# Substitutions in a nanobody designed against Rpo5

The target, DNA-directed RNA polymerase subunit Rpo5: MDGGKVVDVRKHVFVPEFRVLNDEEKKRILDKYNATEEQFPKIKRKDPMIAELNLKPGTLVEIVRDSPTAGKSVYYRVVIR

The starting nanobody, or binder: QVQLVESGGGLVQAGGSLRLSCAASGFTISASFVYWYRQAPGKEREWVAAIYVATGRTRYADSVKGRFTISRDNAKNTVYLQMNSLKPEDTAVYYCNVIDLEDIFSDRDYWGQGTQVTVSA

A model of the two together, with the target as the first chain:
Amino acid sequence: MDGGKVVDVRKHVFVPEFRVLNDEEKKRILDKYNATEEQFPKIKRKDPMIAELNLKPGTLVEIVRDSPTAGKSVYYRVVIR
Amino acid sequence: QVQLVESGGGLVQAGGSLRLSCAASGFTISASFVYWYRQAPGKEREWVAAIYVATGRTRYADSVKGRFTISRDNAKNTVYLQMNSLKPEDTAVYYCNVIDLEDIFSDRDYWGQGTQVTVSA
């Protein structure tokens, strides 16, 4: 499959309720809401729910709540130390 | 009125079990992150377990893995911490912390009053 390379299984960690935004996606969200990153709620990089993702401070994460009664809701957090 | 009420603490012998409850009123925990922390006298507060109630995804501190189970009951608007195989080192005040996702720019951070767990040798 990968020509004998060792696959780092940690690269396949999946946290389905959090979508990690790259810098371009982050900029799009900030522009969409005419907002700065300081206006979003924060989440510590060591928060138990995201610690395994090893995210750098300043990363914007998207949280999706999919409710049978209320429909889909989207929330954002900025990772801090 | 918003309230978090922990209950279920008490005195138990080593090897025993307790079930803690974190009951919410004034808001629905179904979209909340719920964390259990504990603090022993003279020590810093430490994280124990977490659940994202919307998906049921759980996380545990290494010191309690295999012994503690966090769970939810949405009908009762309550999260539980089942603590089995208790050790004297588990003696602490246990706190429930709820992060309620309110909207895009805000959440609410609620803490209960704490419930004492004492594990005798």
């Amino acid at each position: 499959m990968d020509g004998g390379k060792v696959v780092d299984v940690r690269k396949h960690v999946f946290v389905p309720e959090f979508r990690v935004l790259n810098d371009e996606e982050k900029k799009r969200i900030l522009d969409k809401y005419n907002a700065t990153e300081e206006q979003f709620p924060k989440i510590k990089r060591k928060d138990p729910m995201i610690a395994e993702l090893n995210l750098k401070p300043g990363t914007l994460v998207e949280i999706v709540r999919d409710s049978p009664t209320a429909g889909k809701s989207v929330y954002y957090r900025v990772v801090i130390r | 009125q918003v309230q978090l009420v922990e209950s279920g603490g008490g005195l138990v012998q080593a090897g025993g079990s307790l079930r803690l409850s974190c009951a919410a009123s004034g808001f629905t925990i179904s979209a909340s992150f719920v964390y259990w922390y504990r603090q022993a006298p003279g020590k810093e507060r430490e994280w124990v377990a977490a659940i994202y109630v919307a998906t049921g995804r759980t996380r545990y501190a290494d010191s309690v893995k295999g012994r503690f189970t966090i769970s939810r009951d949405n009908a009762k608007n309550t999260v539980y911490l089942q603590m089995n195989s208790l050790k004297p080192e588990d003696t602490a005040v246990y706190y429930c912390n709820v992060i309620d996702l309110e909207d895009i720019f805000s959440d609410r951070d609620y803490w209960g009053q704490g419930t004492q767990v004492t594990v005798s040798a």

The site combines a nonpolar patch around target F18, M49 and I63 with an aromatic region around target Y33 and F40. It also includes the target's acidic E17, D47 and E52 and basic R65 and R77. The binder meets it mainly through three loops, CDR1, CDR2 and CDR3. Residues are numbered sequentially along each chain, without an antibody numbering scheme.

Every structure and binding outcome here is computed, and nothing has been measured. Each variant is made from the best design so far and compared with it.

## D107N

Binder D107, in CDR3, forms a salt bridge with target R77. What does D107N do to affinity for the target? It leaves predicted affinity about the same.

The neutral asparagine still rests against target R77, which suggests that the charge is dispensable here. The starting design stays.

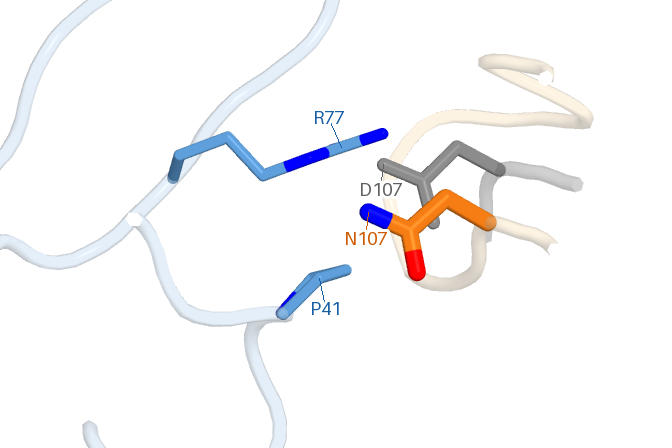
D107N beside target P41 and R77, with the old side chain gray, the new one orange and target residues blue. In every panel, a dashed line is a polar contact in that particular model; a bond that most other predictions lack is treated as absent in the text.

## L101F

Binder L101, in CDR3, lies against target I63 and Y75. Is binding lost with L101F? No, predicted binding improves, and the substitution is carried forward.

Phenylalanine keeps those contacts and reaches target R77, probably because its broad ring covers more of the strand surface. Elsewhere, binder Y52, A54 and T55 gain contacts with target I63, R65 and E17, respectively.

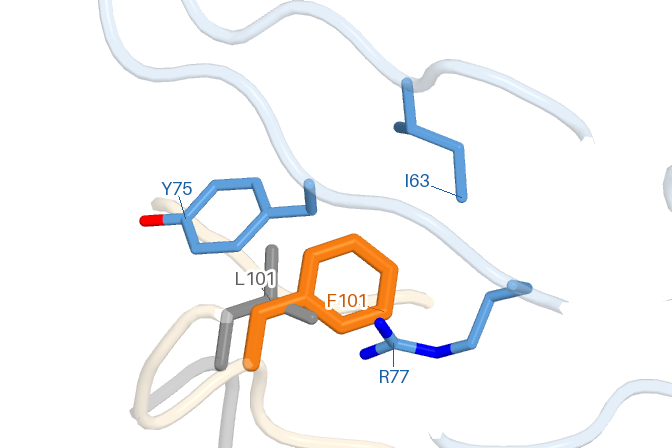
L101F with target I63, Y75 and R77.

## F33W

Binder F33, in CDR1, sits on target F18, M49 and I63. Does F33W help or harm binding? It harms predicted binding severely, so F33 stays.

The variant cannot be placed reliably on the target, leaving its contacts unknown. Tryptophan may be too bulky for the space that phenylalanine fills.

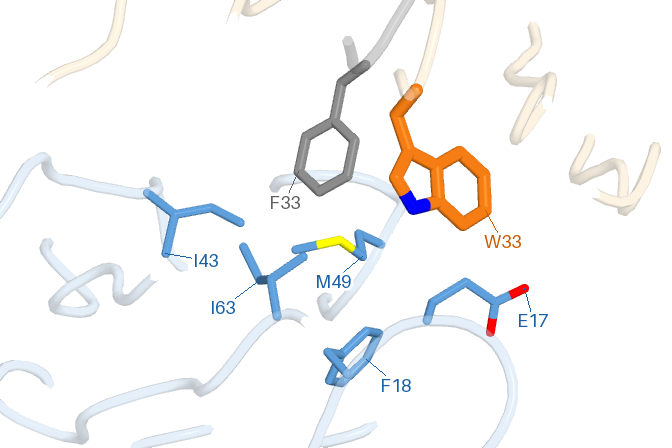
F33W with target E17, F18, I43, M49 and I63.

## R57L

Binder R57, in CDR2, lies against target E17 and forms salt bridges with it and target E52. How does R57L affect affinity? It raises predicted affinity, making this the best design so far.

Leucine touches target E17 and F18. Binder T55 gains a hydrogen bond to target E17, while binder R59 now touches target M49 and hydrogen-bonds to its backbone. Despite the nearby acids, nonpolar packing and better-seated neighbors seem to outweigh the salt bridges.

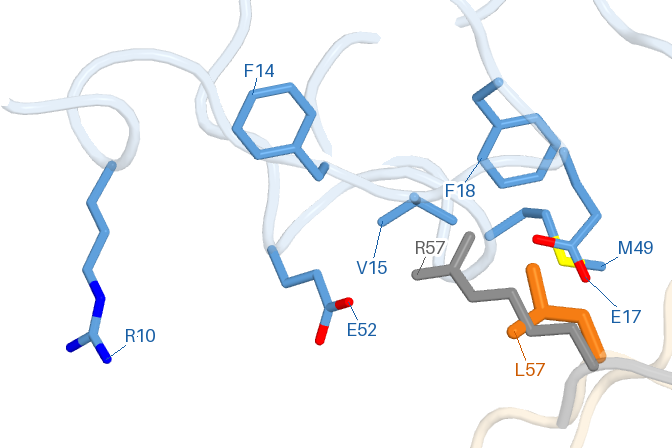
R57L among target residues including V15, E17, F18, M49 and E52.

## F105L

Binder F105, in CDR3, contacts target Y33, A35, Q39 and F40. Is binding lost with F105L? No, it is roughly preserved in the prediction.

Leucine retains only target F40, and binder S30 loses a hydrogen bond to target R65. The ring's wider reach apparently adds little. With no gain from the swap, F105 stays.

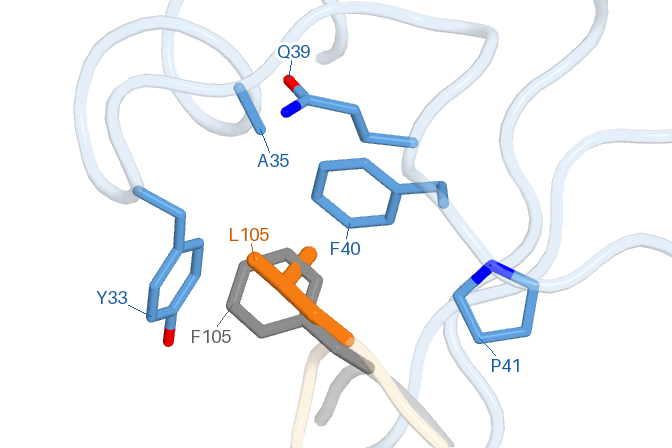
F105L with target Y33, A35, Q39, F40 and P41.

## Y52D

Binder Y52, in CDR2, touches target E17, M49, I63 and V64 and hydrogen-bonds to the V64 backbone. Does Y52D help or harm? It harms modelled binding and is set aside.

Aspartate keeps target M49 and forms a salt bridge with target R65, which also bonds to the backbone of binder A31. However, binder S30, T55 and R59 lose hydrogen bonds to the target. The new charge pair seems a poor trade for tyrosine's broad packing and backbone bond.

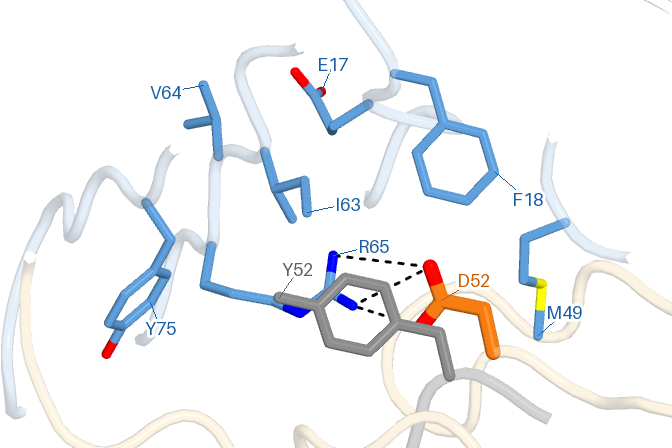
Y52D among target residues including E17, M49, I63, V64 and R65.

## D103N

Binder D103, in CDR3, only grazes target Y75. What does D103N do to affinity? It leaves computed affinity essentially alone.

Asparagine makes the same marginal contact, so the charge appears to matter little when shape and polarity are kept. D103 remains.

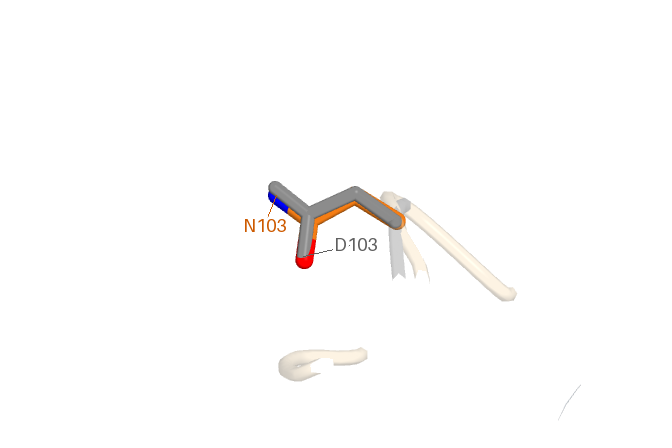
D103N, with no target residue near enough to draw.

## I99E

Binder I99, in CDR3, is just within reach of target R77. Does I99E cost any binding? Yes, predicted binding declines, and the substitution is dropped.

Glutamate forms a salt bridge with target R77 but also comes close to target D47. Repulsion between the acids probably outweighs the attraction to the arginine.

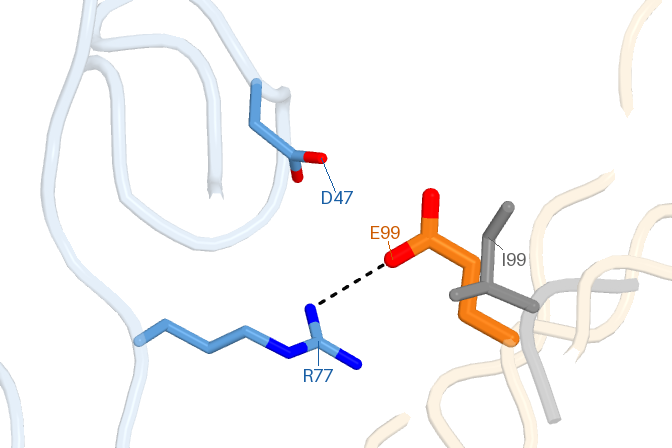
I99E with target D47 and R77.

## Y52S

Binder Y52 spans target E17, M49, I63 and V64, with a hydrogen bond to the V64 backbone. Is Y52S a help or a harm? It does great harm to predicted binding, so Y52 stays.

Serine hydrogen-bonds to target E17, which binder F33 now touches too, but the tyrosine's packing is gone. Binder S30 and A54 lose their interactions with target R65, and binder L57 leaves target F18. Together with Y52D, this suggests that a small polar group cannot replace the ring.

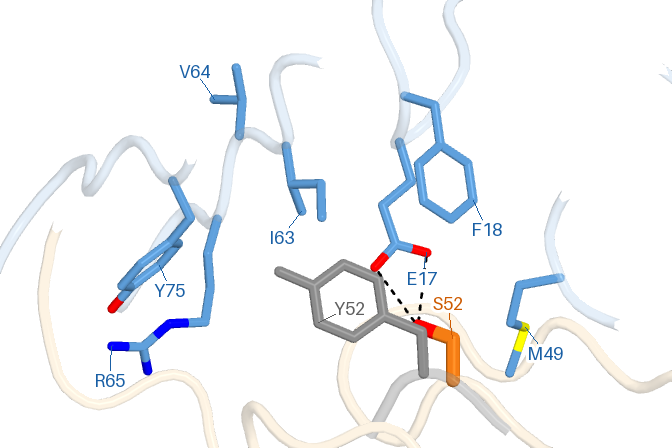
Y52S among target residues including E17, F18, M49, I63 and V64.

## L57R/F101L/D109E

Binder L57 touches target E17 and F18, binder F101 touches target I63, Y75 and R77, and binder D109, in CDR3, has no lasting contact. What does L57R/F101L/D109E do to affinity? It reduces predicted affinity, and none of it is kept.

Arginine regains salt bridges with target E17 and E52, binder L101 holds only target Y75, and binder E109 still has no steady partner. Binder T55 and R59 lose their hydrogen bonds to target E17 and M49. Undoing the earlier gains is the likely cause, although the substitutions cannot be separated here.

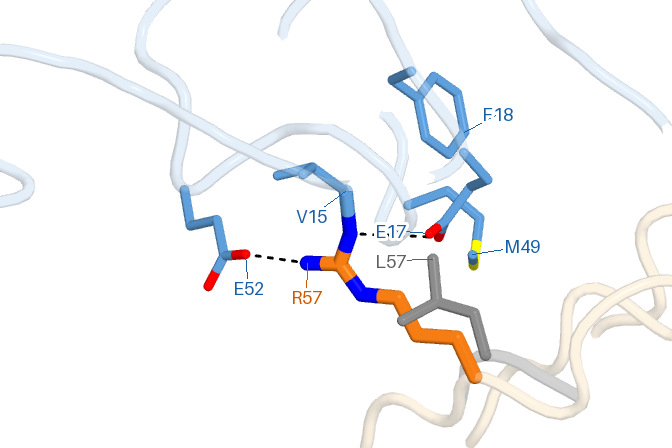
L57R with target V15, E17, F18, M49 and E52.

## I104W

Binder I104, in CDR3, rests on target Y33 and Y76. Is binding lost with I104W? Yes, modelled binding declines, and I104 stays.

Tryptophan keeps those partners and adds target F40, so the contacts do not explain the decline. Touching more of the target need not mean fitting it better.

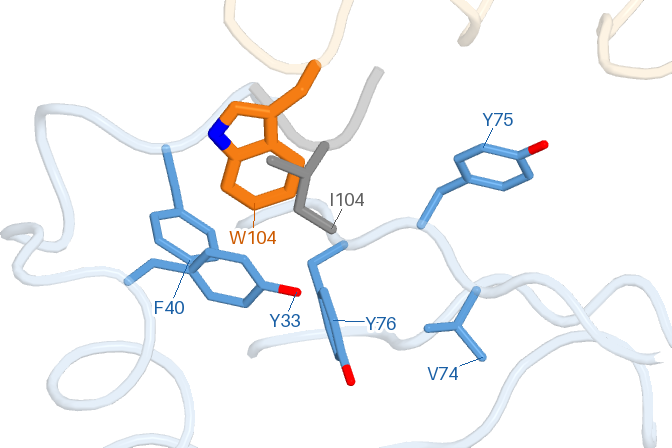
I104W with target Y33, F40, V74, Y75 and Y76.

## I99N

Binder I99 makes only glancing contact with target R77. Does I99N help or harm binding? It helps predicted binding, and this becomes the best design so far.

Asparagine hydrogen-bonds to target R77, while binder I104 gains target F40 and binder D107 gains target P41. A neutral amide can plausibly engage the arginine without the repulsion that glutamate meets from target D47.

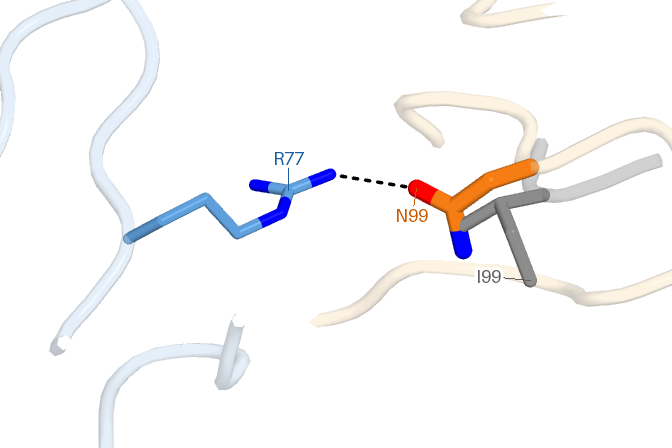
I99N beside target R77.

## I51T/L57N/F105R

Binder I51, in CDR2, brushes target M49, and binder L57 now lies on target E17, F18 and M49. Binder F105 covers target Y33, A35, Q39 and F40. What happens to affinity with I51T/L57N/F105R? Predicted affinity falls sharply, and the variant is set aside.

No dependable bound arrangement emerges. Putting polar or charged groups against largely nonpolar surfaces is a plausible cause, but no single substitution can be blamed.

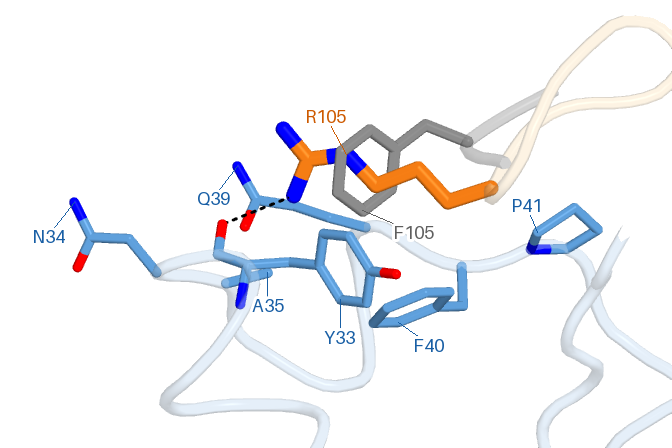
F105R with target Y33, N34, A35, Q39, F40 and P41.

## D103I

Binder D103 has just a slight contact with target Y75. Is any binding lost with D103I? Yes, computed binding weakens, so D103 stays.

Isoleucine finds no steady partner. Binder N99 loses its hydrogen bond to target R77, binder I104 leaves target F40, and binder F105 leaves target A35. Since asparagine is tolerated here, a small polar residue may help CDR3 hold its shape.

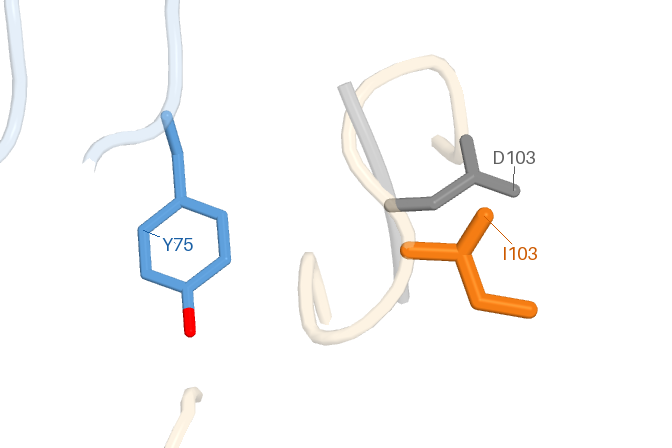
D103I beside target Y75.

## Y35W

Binder Y35, in CDR1, hydrogen-bonds to target D47 and fits against target D47, P48 and M49. Does Y35W help or harm? It harms predicted binding greatly and is not kept.

The variant's position on the target is too uncertain to assign contacts. Tryptophan is larger and lacks the hydroxyl, so it may spoil both the fit and the hydrogen bond.

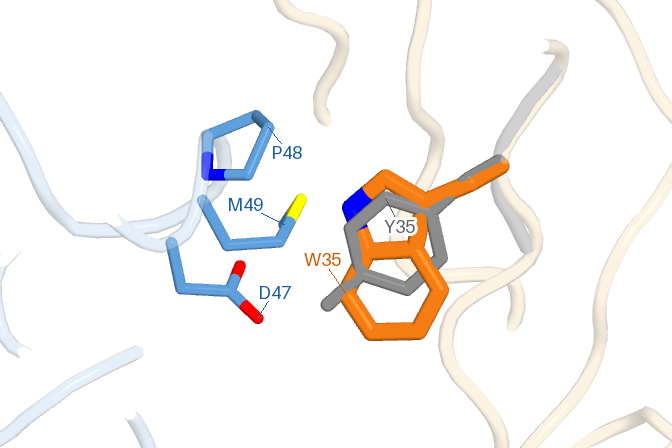
Y35W laid onto the earlier design's pose, with target D47, P48 and M49.

## A50R

Binder A50, in CDR2, sits against target M49. What does A50R do to affinity? It reduces expected affinity steeply, so A50 stays.

The modelling gives no trustworthy complex. A long, charged side chain probably cannot fit where a methyl group meets the methionine.

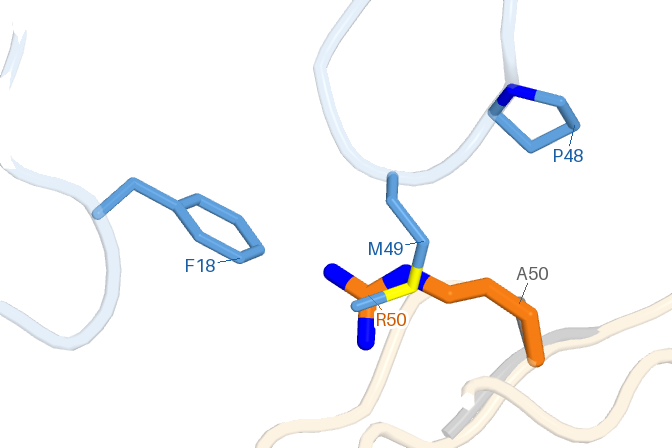
A50R laid onto the earlier design's pose, with target F18, P48 and M49.

## L57R

Binder L57 contacts target E17, F18 and M49. Is binding lost with L57R alone? Yes, predicted binding declines, and L57 stays.

Arginine touches target E17 and forms a salt bridge with it, but gives up target F18 and M49. Binder A50 and R59 also lose their packing against target M49. This mirrors R57L and supports the inference that packing counts for more than charge here.

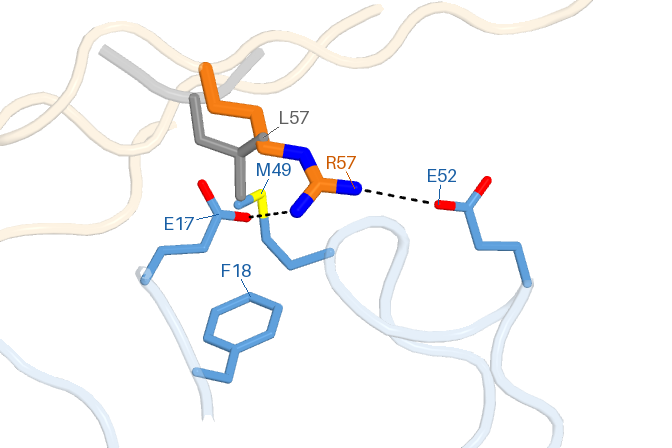
L57R with target E17, F18, M49 and E52.

## V34A/F105L/S106T

Binder V34, in CDR1, has no lasting target contact. In CDR3, binder F105 meets target Y33, A35, Q39 and F40, and binder S106 skims target P41. Does V34A/F105L/S106T help or harm? It helps predicted binding, and all three substitutions are kept.

Binder A34 still has no steady contact, binder L105 touches target A35 and F40, and binder T106 skims target P41 as serine does. Binder F33 gains target I43, while binder I104 loses target F40 and Y76, and binder S30 loses its hydrogen bond to target R65. These contacts do not clearly explain the gain. F105L alone is about neutral in an earlier design, and no one substitution can take the credit.

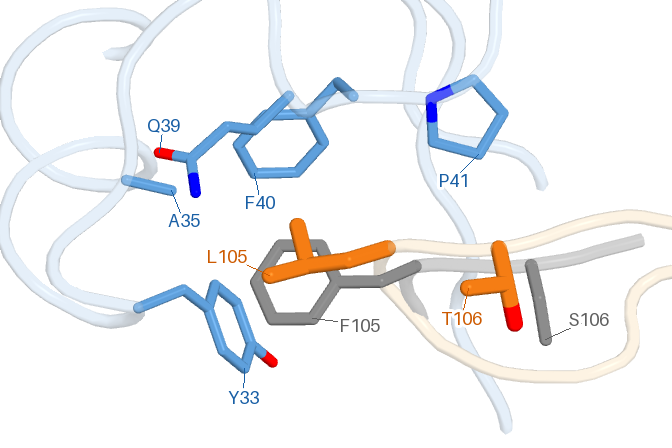
F105L/S106T with target Y33, A35, Q39, F40 and P41.

## V34A/R57L/I99N/L101F/F105L/S106T together

This last variant is the best overall. It is predicted to bind far better than the starting design, and its interface is modelled with confidence.

Its sequence: QVQLVESGGGLVQAGGSLRLSCAASGFTISASFAYWYRQAPGKEREWVAAIYVATGLTRYADSVKGRFTISRDNAKNTVYLQMNSLKPEDTAVYYCNVNDFEDILTDRDYWGQGTQVTVSA

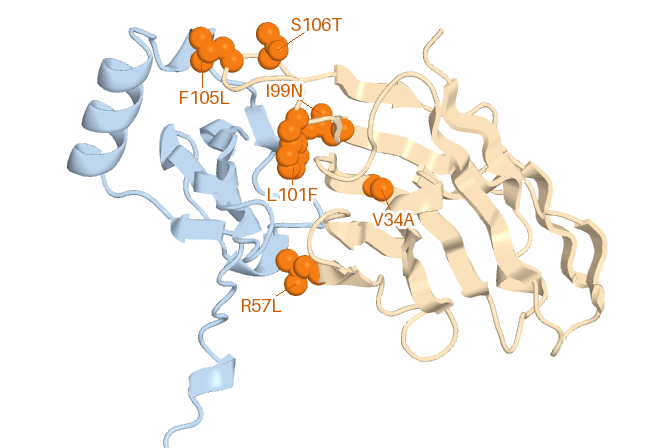
The whole final complex, with the target pale blue, the binder pale orange and side chains that differ from the start as orange spheres.

## What Rpo5 wants from a binder

The predictions favor a closely fitted core around target M49. Binder F33 covers target F18, I43, M49 and I63, while binder Y35 and Y52 combine ring packing with hydrogen bonds to target D47 and the target V64 backbone. Beside them, binder position 50 favors a small residue, and position 57 favors leucine over arginine. Binder W47, A54, T55 and R59 add surrounding contacts, though no variant tests them.

In the binder's CDR3, the predictions favor a neutral amide at 99 to meet target R77, and phenylalanine at 101 across target I63, Y75 and R77. A small polar residue suits binder position 103, isoleucine suits 104, and either leucine or phenylalanine serves at 105. The negative charges at binder 103 and 107 each appear optional.

The changes to avoid in the binder, by these predictions, are tryptophan at 33, 35 or 104, arginine at 50 or 57, a small polar residue at 52, isoleucine at 103, and an acid at 99 next to target D47. On this surface, a new salt bridge is not expected to repay lost packing or a nearby like charge.